Target, a DUF7683 domain-containing protein from Streptomyces: MMMVNRKIYAFSKEDESFVNEIQVPEVSPQVLADVLQVNVENVDYVHDIGPAQALFLERLTGQSLDLTRFDYQLTTLGDDDPEAG

Starting binder, an antibody Fv: VH: EVQLQESGPSLVKPSQTLSLTCSVTGDNVWSFRLSWIRKFPGNKLEYMGYIYYEDRTYYHPSLKSRISITRDTSKNQHYLQLSSVTTEDTATYYCANLQQGYWGEGTLVTVSA VL: DIVLTQSPATLSVTPGDSVSLSCRASQSVTDFLHWYQQKSHESPRLLIKYASHSVSGIPSRFSGSGSGTDFTLSINSVETEDFGMYFCQQYVPGTRTFGGGTKLEIK

Structure prediction before any mutation:
Amino acid sequence: MMMVNRKIYAFSKEDESFVNEIQVPEVSPQVLADVLQVNVENVDYVHDIGPAQALFLERLTGQSLDLTRFDYQLTTLGDDDPEAG
Amino acid sequence: EVQLQESGPSLVKPSQTLSLTCSVTGDNVWSFRLSWIRKFPGNKLEYMGYIYYEDRTYYHPSLKSRISITRDTSKNQHYLQLSSVTTEDTATYYCANLQQGYWGEGTLVTVSA
Amino acid sequence: DIVLTQSPATLSVTPGDSVSLSCRASQSVTDFLHWYQQKSHESPRLLIKYASHSVSGIPSRFSGSGSGTDFTLSINSVETEDFGMYFCQQYVPGTRTFGGGTKLEIK
């Protein structure tokens, strides 16, 4: 049951290329907003991932996030959202 | 509600250093990635650089020798310095948090003798 | 550096028309291309992220398509509030650039 589609995109710091994507399990928008330190209405923007966010997201996804080698972006792709255009 | 406000002189002479401050109010600022962007006459935008966690910076290659972006988290302020300015640096300067889609109102800086 | 070339530079339309704005990248950015709108005396606002994905609060008449090097922003039935500047931006780590912009103006 996928109510919201969230992904982490990984980019190599060495050559800036896209490396892979990580599916993010469903999590409440407010919990994610608190971790991102943004208002809940901005959760679906493009978010760069810092160390504090990575710690939470590693636990949530079960995937390692190596910030020394990669840059990561989190976003919500709202195709399952009733208000998505 | 996060708000961003640019401040600094509106007129700078050639060869001087342009110094701008971005004041941030609202939610927690430590997680912000702050970008500086300028809009030239003719409506062209240039992404100048950013500062993010652990005070790491990225600078556009064309500005790398002249630009410095720093911050003071205790004051919720971010700073842009651009040295050795010329009239070609005349632009409206914005600070922005692209992660949340917040932009300052922008401040026009004119470089003129 | 990745260069983003937007065309046309100016697009004159009547409210109610449907239009398409082009952005071409000098090398592939895959889907990591975003669209911004900037109205006169306002800050830029994000319209479309990752080439084709909507942003909360943006009218559904805005849509994006494309991948790789060729991208399109479409506005279905332009409204008077839509006139202004439109920029594409690639947001790949390490470099971030804006296109030169397309001005959407009333005919």
């Amino acid at each position: 049951m996928m109510m919201v589609n969230r992904k982490i995109y990984a980019f190599s710091k060495e050559d800036e290329s896209f490396v892979n994507e990580i599916q993010v399990p469903e999590v409440s928008p407010q919990v994610l907003a608190d971790v991102l330190q943004v208002n809940v209405e901005n959760v679906d923007y493009v978010h760069d991932i810092g160390p504090a966010q990575a710690l939470f997201l590693e636990r949530l996804t079960g995937q390692s996030l190596d910030l020394t080698r990669f840059d990561y972006q989190l976003t919500t792709l709202g195709d399952d959202d009733p208000e998505a255009g | 509600e996060v708000q961003l406000q640019e401040s600094g002189p509106s007129l700078v002479k050639p060869s001087q250093t342009l110094s701008l401050t971005c004041s941030v109010t609202g939610d927690n600022v430590w997680s912000f990635r702050l970008s500086w962007i300028r809009k030239f006459p003719g409506n062209k935008l240039e992404y100048m650089g950013y500062i993010y966690y652990e005070d790491r910076t990225y600078y556009h290659p064309s500005l790398k020798s002249r630009i410095s972006i720093t911050r003071d988290t205790s004051k919720n302020q971010h700073y842009l310095q651009l040295s050795s300015v010329t009239t070609e640096d005349t632009a409206t300067y914005y600070c922005a948090n692209l992660q949340q889609g917040y932009w300052g109102e922008g401040t026009l800086v004119t470089v003129s003798a | 550096d990745i260069v983003l070339t937007q065309s046309p530079a100016t697009l004159s339309v009547t409210p109610g028309d449907s239009v398409s704005l082009s952005c071409r990248a000098s090398q592939s950015v895959t889907d990591f291309l975003h669209w911004y709108q900037q109205k006169s005396h306002e800050s830029p606002r994000l319209l479309i992220k990752y080439a084709s994905h909507s942003v909360s609060g943006i009218p559904s008449r805005f849509s994006g398509s494309g991948s790789g090097t060729d991208f399109t922003l479409s506005i279905n039935s332009v409204e008077t509030e839509d006139f202004g500047m439109y920029f594409c931006q690639q947001y790949v780590p390490g470099t971030r650039t804006f296109g030169g912009g397309t001005k959407l103006e009333i005919k």

The starting site combined an aromatic patch (Y9, F11, F18), a loop running from Q37 to G50 that included acidic D48, and a strand carrying D71, Q73, T75 and L77. HC and LC mark the binder's heavy and light chains, and unprefixed residues belong to the target. Numbering is sequential along each chain. Every structure and binding outcome here was computed, not measured.

## Step 1

The predicted outcome of HC N28R + HC Y102F + LC Y50L, relative to the starting design, was a wash. HC R28 only grazed Q37, and HC F102 lacked the hydroxyl that had bonded to N42. LC L50 gave up the tyrosine's packing on Y9, V46 and T75 and its hydrogen bond to Q73. The contacts did not explain why these losses were tolerated. The starting design remained the current lead.

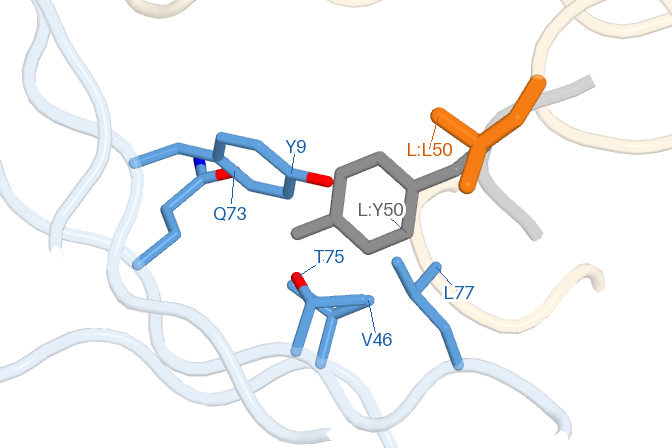
LC Y50L near Y9, V46, Q73, T75 and L77, with the old side chain gray, the new one orange and target residues blue. Throughout, dashed lines are the polar contacts of just the one model drawn; only those that persist from model to model count as bonds in the text.

## Step 2

Owing to LC T95P, the modelled complex strengthened, and this design became the current lead. The threonine in CDR-L3 had only brushed E16, and the proline made no lasting contact. Elsewhere, HC Y50 gained a hydrogen bond to E16 and HC R56 a salt bridge to D71, while LC P93 left F11 and D71. Proline restricts the backbone, so it may have helped indirectly by reshaping the loop.

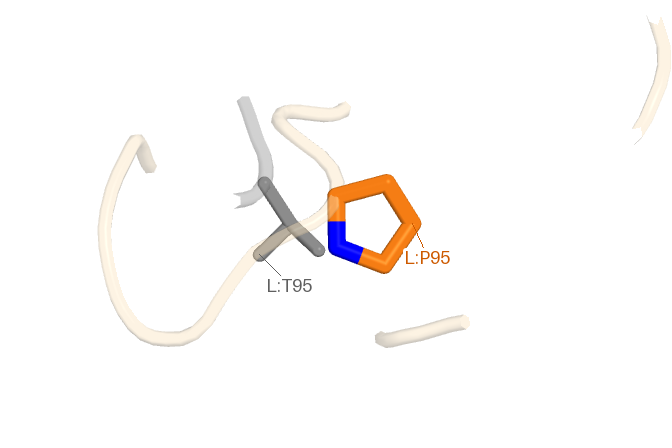
LC T95P, with the old binder laid onto the new pose and no target residue close enough to draw.

## Step 3

HC F32D + LC Y50D + LC S56W weakened predicted binding and was dropped. HC D32 traded packing on D48, G50 and Q53 for a like charge beside D48, a plausible source of repulsion. LC D50 replaced broad ring packing with a hydrogen bond to T75, and LC W56 rested on D44. Salt bridges to D71 and E16 also disappeared.

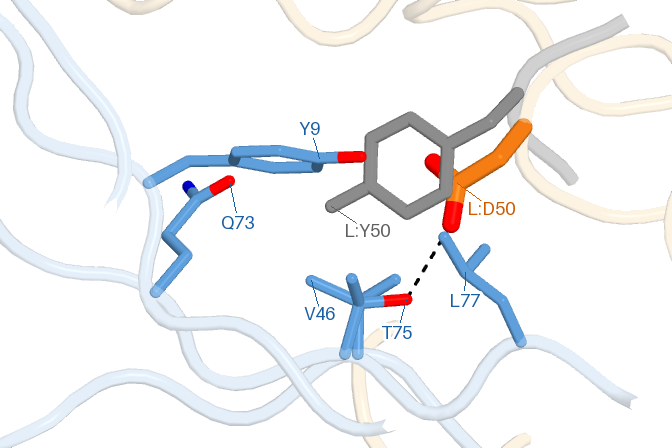
LC Y50D near Y9, V46, Q73, T75 and L77.

## Step 4

With HC Y53D present, the binder's predicted hold loosened sharply, and the current lead stayed. The CDR-H2 tyrosine had lain against G50 and P51, whereas the variant could not be placed reliably on the target. Losing a flat ring over that surface probably mattered, and an added negative charge may have suited this acidic target poorly.

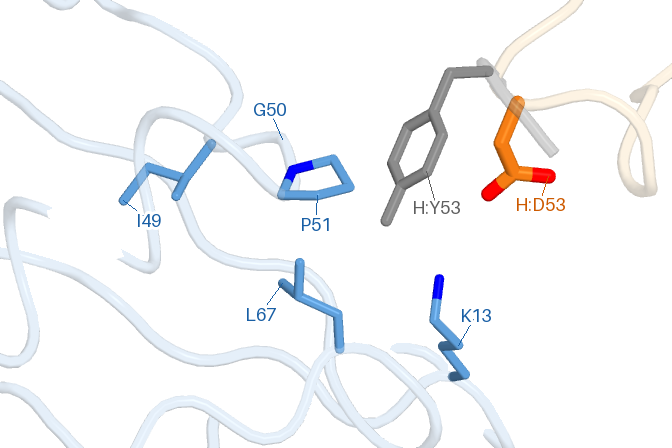
HC Y53D near K13, I49, G50, P51 and L67.

## Step 5

The computed result of HC Y53M + HC R56G + LC F32Y was a large loss against the current lead, which was retained. No dependable binding arrangement emerged. The replacements removed the ring on G50 and P51, removed the arginine paired with D71, and added a hydroxyl to the ring lying on Y9, F11 and F18. Any could have contributed, although the loss of HC Y53 echoed step 4.

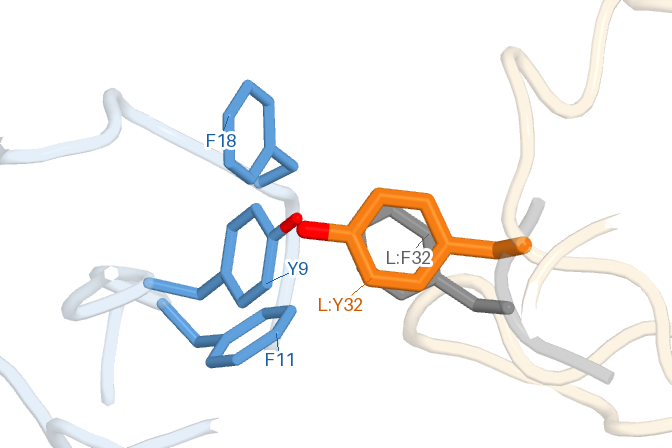
LC F32Y near Y9, F11 and F18.

## Step 6

Through HC Y52R + HC Q99N + LC V92A, the predicted complex strengthened greatly, giving a new current lead. HC Y52 had simply packed on D48, whereas the arginine formed salt bridges with both D48 and D71. In CDR-H3, the shorter HC N99 packed on V46 and hydrogen-bonded to D48. LC A92 preserved the contact with F11. Charge pairing was an attractive explanation, but no replacement was tested alone.

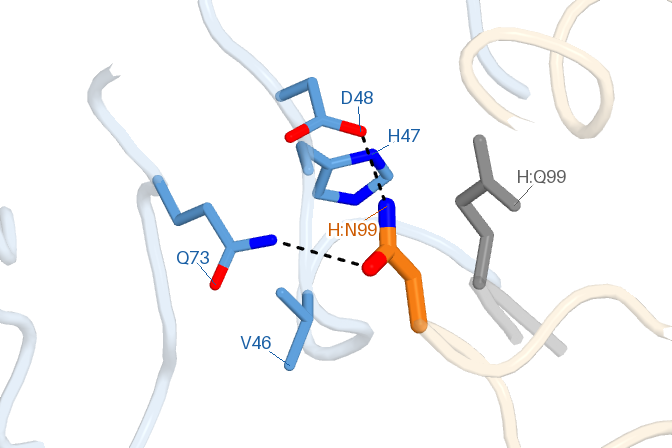
HC Q99N near V46, H47, D48 and Q73, with the old binder laid onto the new pose.

## Step 7

LC Y50S left predicted binding about the same and was not kept. The small serine hardly reached V46, T75 and L77 and lost Y9 altogether. Meanwhile, HC R33 gained a salt bridge to E16 and LC L46 packed on Y45. As in step 1, the tyrosine appeared dispensable despite its broad footprint, perhaps because other contacts adjusted.

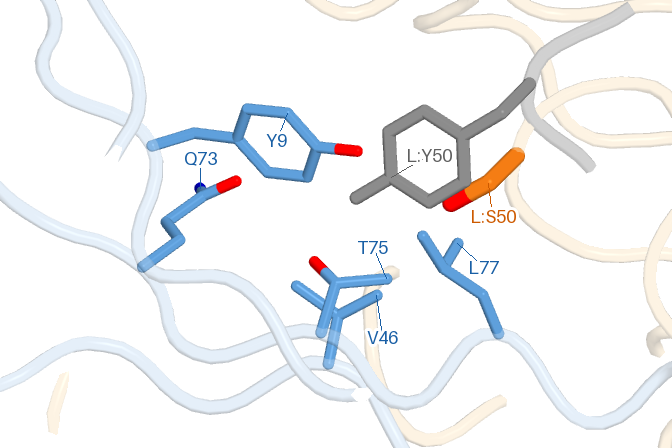
LC Y50S near Y9, V46, Q73, T75 and L77.

## Step 8

Once HC Y58R + LC T30H + LC Y91S was present, the modelled hold tightened, and the variant became the current lead. HC R58 kept the tyrosine's packing on E16 and added a salt bridge to it, plus hydrogen bonds to the K13 and E14 backbone. A long, positive hydrogen-bond donor plausibly suited this acidic loop. LC H30 packed on F18, which threonine had scarcely reached, while LC S91 gave up F11. Their separate contributions were unresolved.

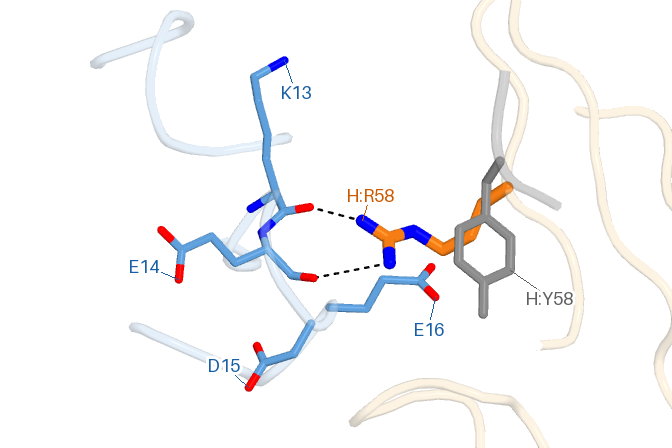
HC Y58R near K13, E14, D15 and E16.

## Step 9

Against the current lead, LC F32L + LC Y50H + LC S52H was a predicted loss and was discarded. LC L32 still touched Y9, F11 and F18, LC H50 lost V46, and LC H52 lost a faint contact with D79. Since even serine had been tolerated at LC 50, a poorer fit of leucine against the aromatic patch was a possible, unconfirmed cause.

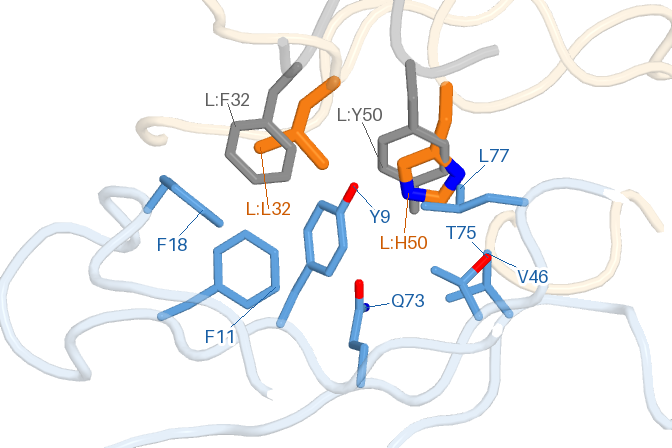
LC Y50H and LC F32L near Y9, F11, F18, V46, Q73, T75 and L77.

## Step 10

Under HC Y50F + HC R56K + LC D31W, the modelled complex stayed about as strong, so the current lead stood. Unlike the aspartate, LC W31 engaged the target, bonding to Y9 and packing on Y9, F18 and E21. However, HC F50 lost the hydrogen bond to E16, HC K56 lost the salt bridge to D71, and HC R52 parted from D48. Gains and losses may have cancelled.

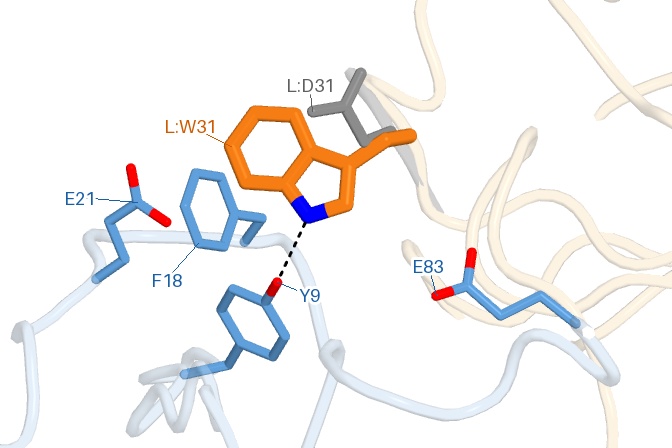
LC D31W near Y9, F18, E21 and E83.

## Step 11

HC F32W + HC Y50F + LC K49R left expected binding essentially unchanged and was set aside. HC W32 kept Y45 but lost H47, and HC F50 again gave up the bond to E16. In the framework, LC R49 bonded to the T76 backbone as lysine had. These conservative replacements seemed tolerable together.

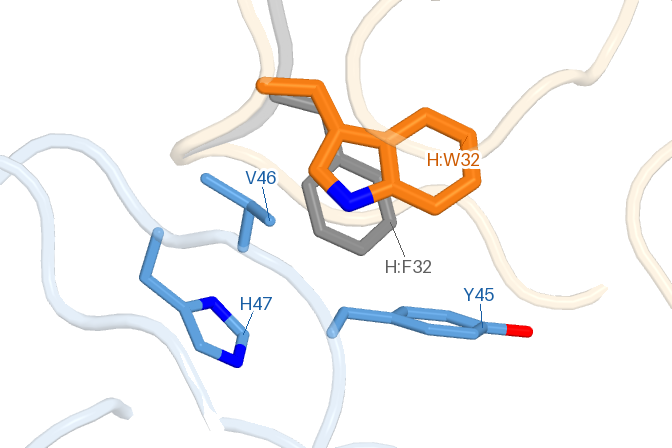
HC F32W near Y45, V46 and H47.

## Step 12

Given HC S31T + HC Y50W + LC P93D, the predicted grip held steady, as did the current lead. HC T31 lost the serine's hydrogen bonds to H47 and the D48 backbone, while HC W50 preserved bonding and packing with E16. LC D93 stayed on S17 but brought a like charge near D15. New hydrogen bonds, from LC Y50 to T75 and LC A92 to the F18 backbone, may have compensated.

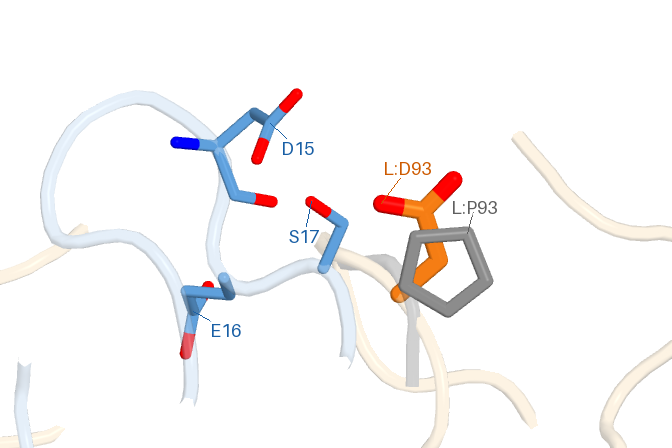
LC P93D near D15, E16 and S17.

## Step 13

The computed outcome of HC R52H + HC R58L + LC A92S was a loss, so the current lead was kept. HC H52 no longer formed salt bridges with D48 and D71, and HC L58 retained only packing on E16. LC S92 added hydrogen bonds to the E16 and F18 backbone, apparently too little to make up the difference. This supported the value of the arginines without separating them.

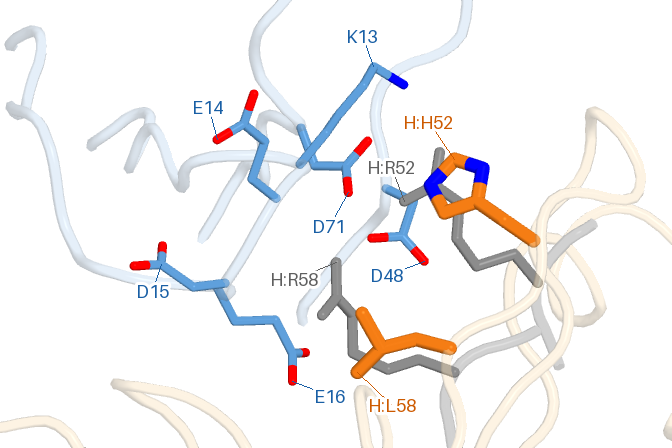
HC R58L and HC R52H near K13, E14, D15, E16, D48 and D71.

## Step 14

With HC S31N + LC D31E + LC P93S, the predicted complex was much as before, and the replacements were not adopted. HC N31 reproduced the serine's contacts with H47 and D48, and LC S93 stayed on S17. The longer LC E31 reached Y9 with a hydrogen bond but approached acidic E21, which may have offset it.

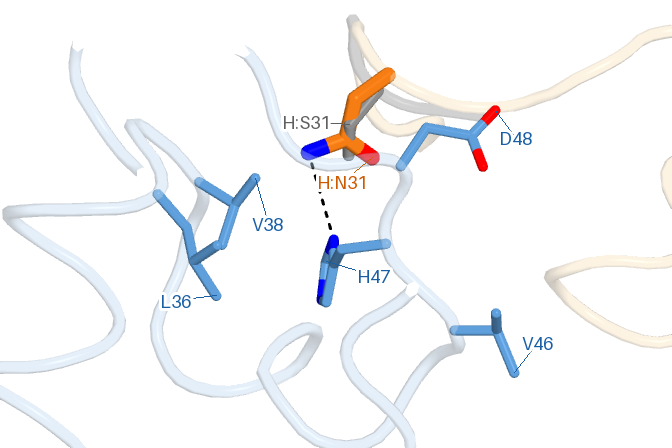
HC S31N near L36, V38, V46, H47 and D48.

## Step 15

HC W30S + HC F32Q + LC H53T left modelled binding about level and was not carried forward. HC S30 lost the tryptophan's contacts with L36 and Q53. HC Q32 exchanged Y45 for D48, bonding to its backbone without aspartate's charge. LC T53 kept L77 but lost D79. The lost contacts appeared nonessential in this combination.

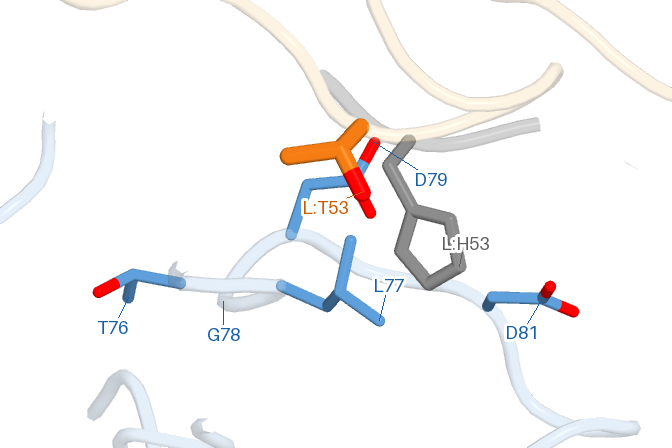
LC H53T near T76, L77, G78, D79 and D81.

## The resulting design

The best design came from step 8 and carried HC Y52R + HC Y58R + HC Q99N + LC T30H + LC Y91S + LC V92A + LC T95P. It was predicted to bind far better than the start, with a confidently modelled interface.

Final sequence: VH: EVQLQESGPSLVKPSQTLSLTCSVTGDNVWSFRLSWIRKFPGNKLEYMGYIRYEDRTRYHPSLKSRISITRDTSKNQHYLQLSSVTTEDTATYYCANLNQGYWGEGTLVTVSA VL: DIVLTQSPATLSVTPGDSVSLSCRASQSVHDFLHWYQQKSHESPRLLIKYASHSVSGIPSRFSGSGSGTDFTLSINSVETEDFGMYFCQQSAPGPRTFGGGTKLEIK

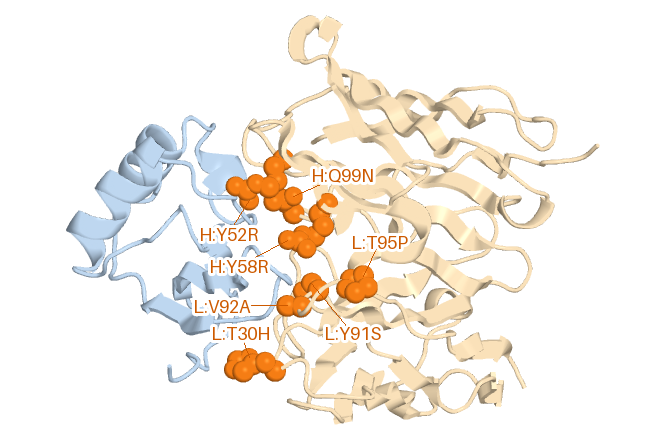
The final complex, with the target pale blue, the binder pale orange and side chains that differ from the start as orange spheres.

## What the target wanted

The predictions favored positive side chains facing the target's acids: HC R52 at D48 and D71, and HC R58 at E16, supported by HC R33 and HC R56. They also favored tyrosine at HC 53, beside G50, and proline at LC 95, the two preferences backed by single replacements. Less directly, they supported phenylalanine at LC 32 against Y9, F11 and F18. HC N99 on V46 and LC H30 on F18 accompanied gains, while LC 50, HC 31 and HC 50 accepted some variation.

The predictions argued against replacing HC Y53, removing both new arginines, or adding acidic side chains near D48. Extra contacts alone did not reliably improve predicted binding.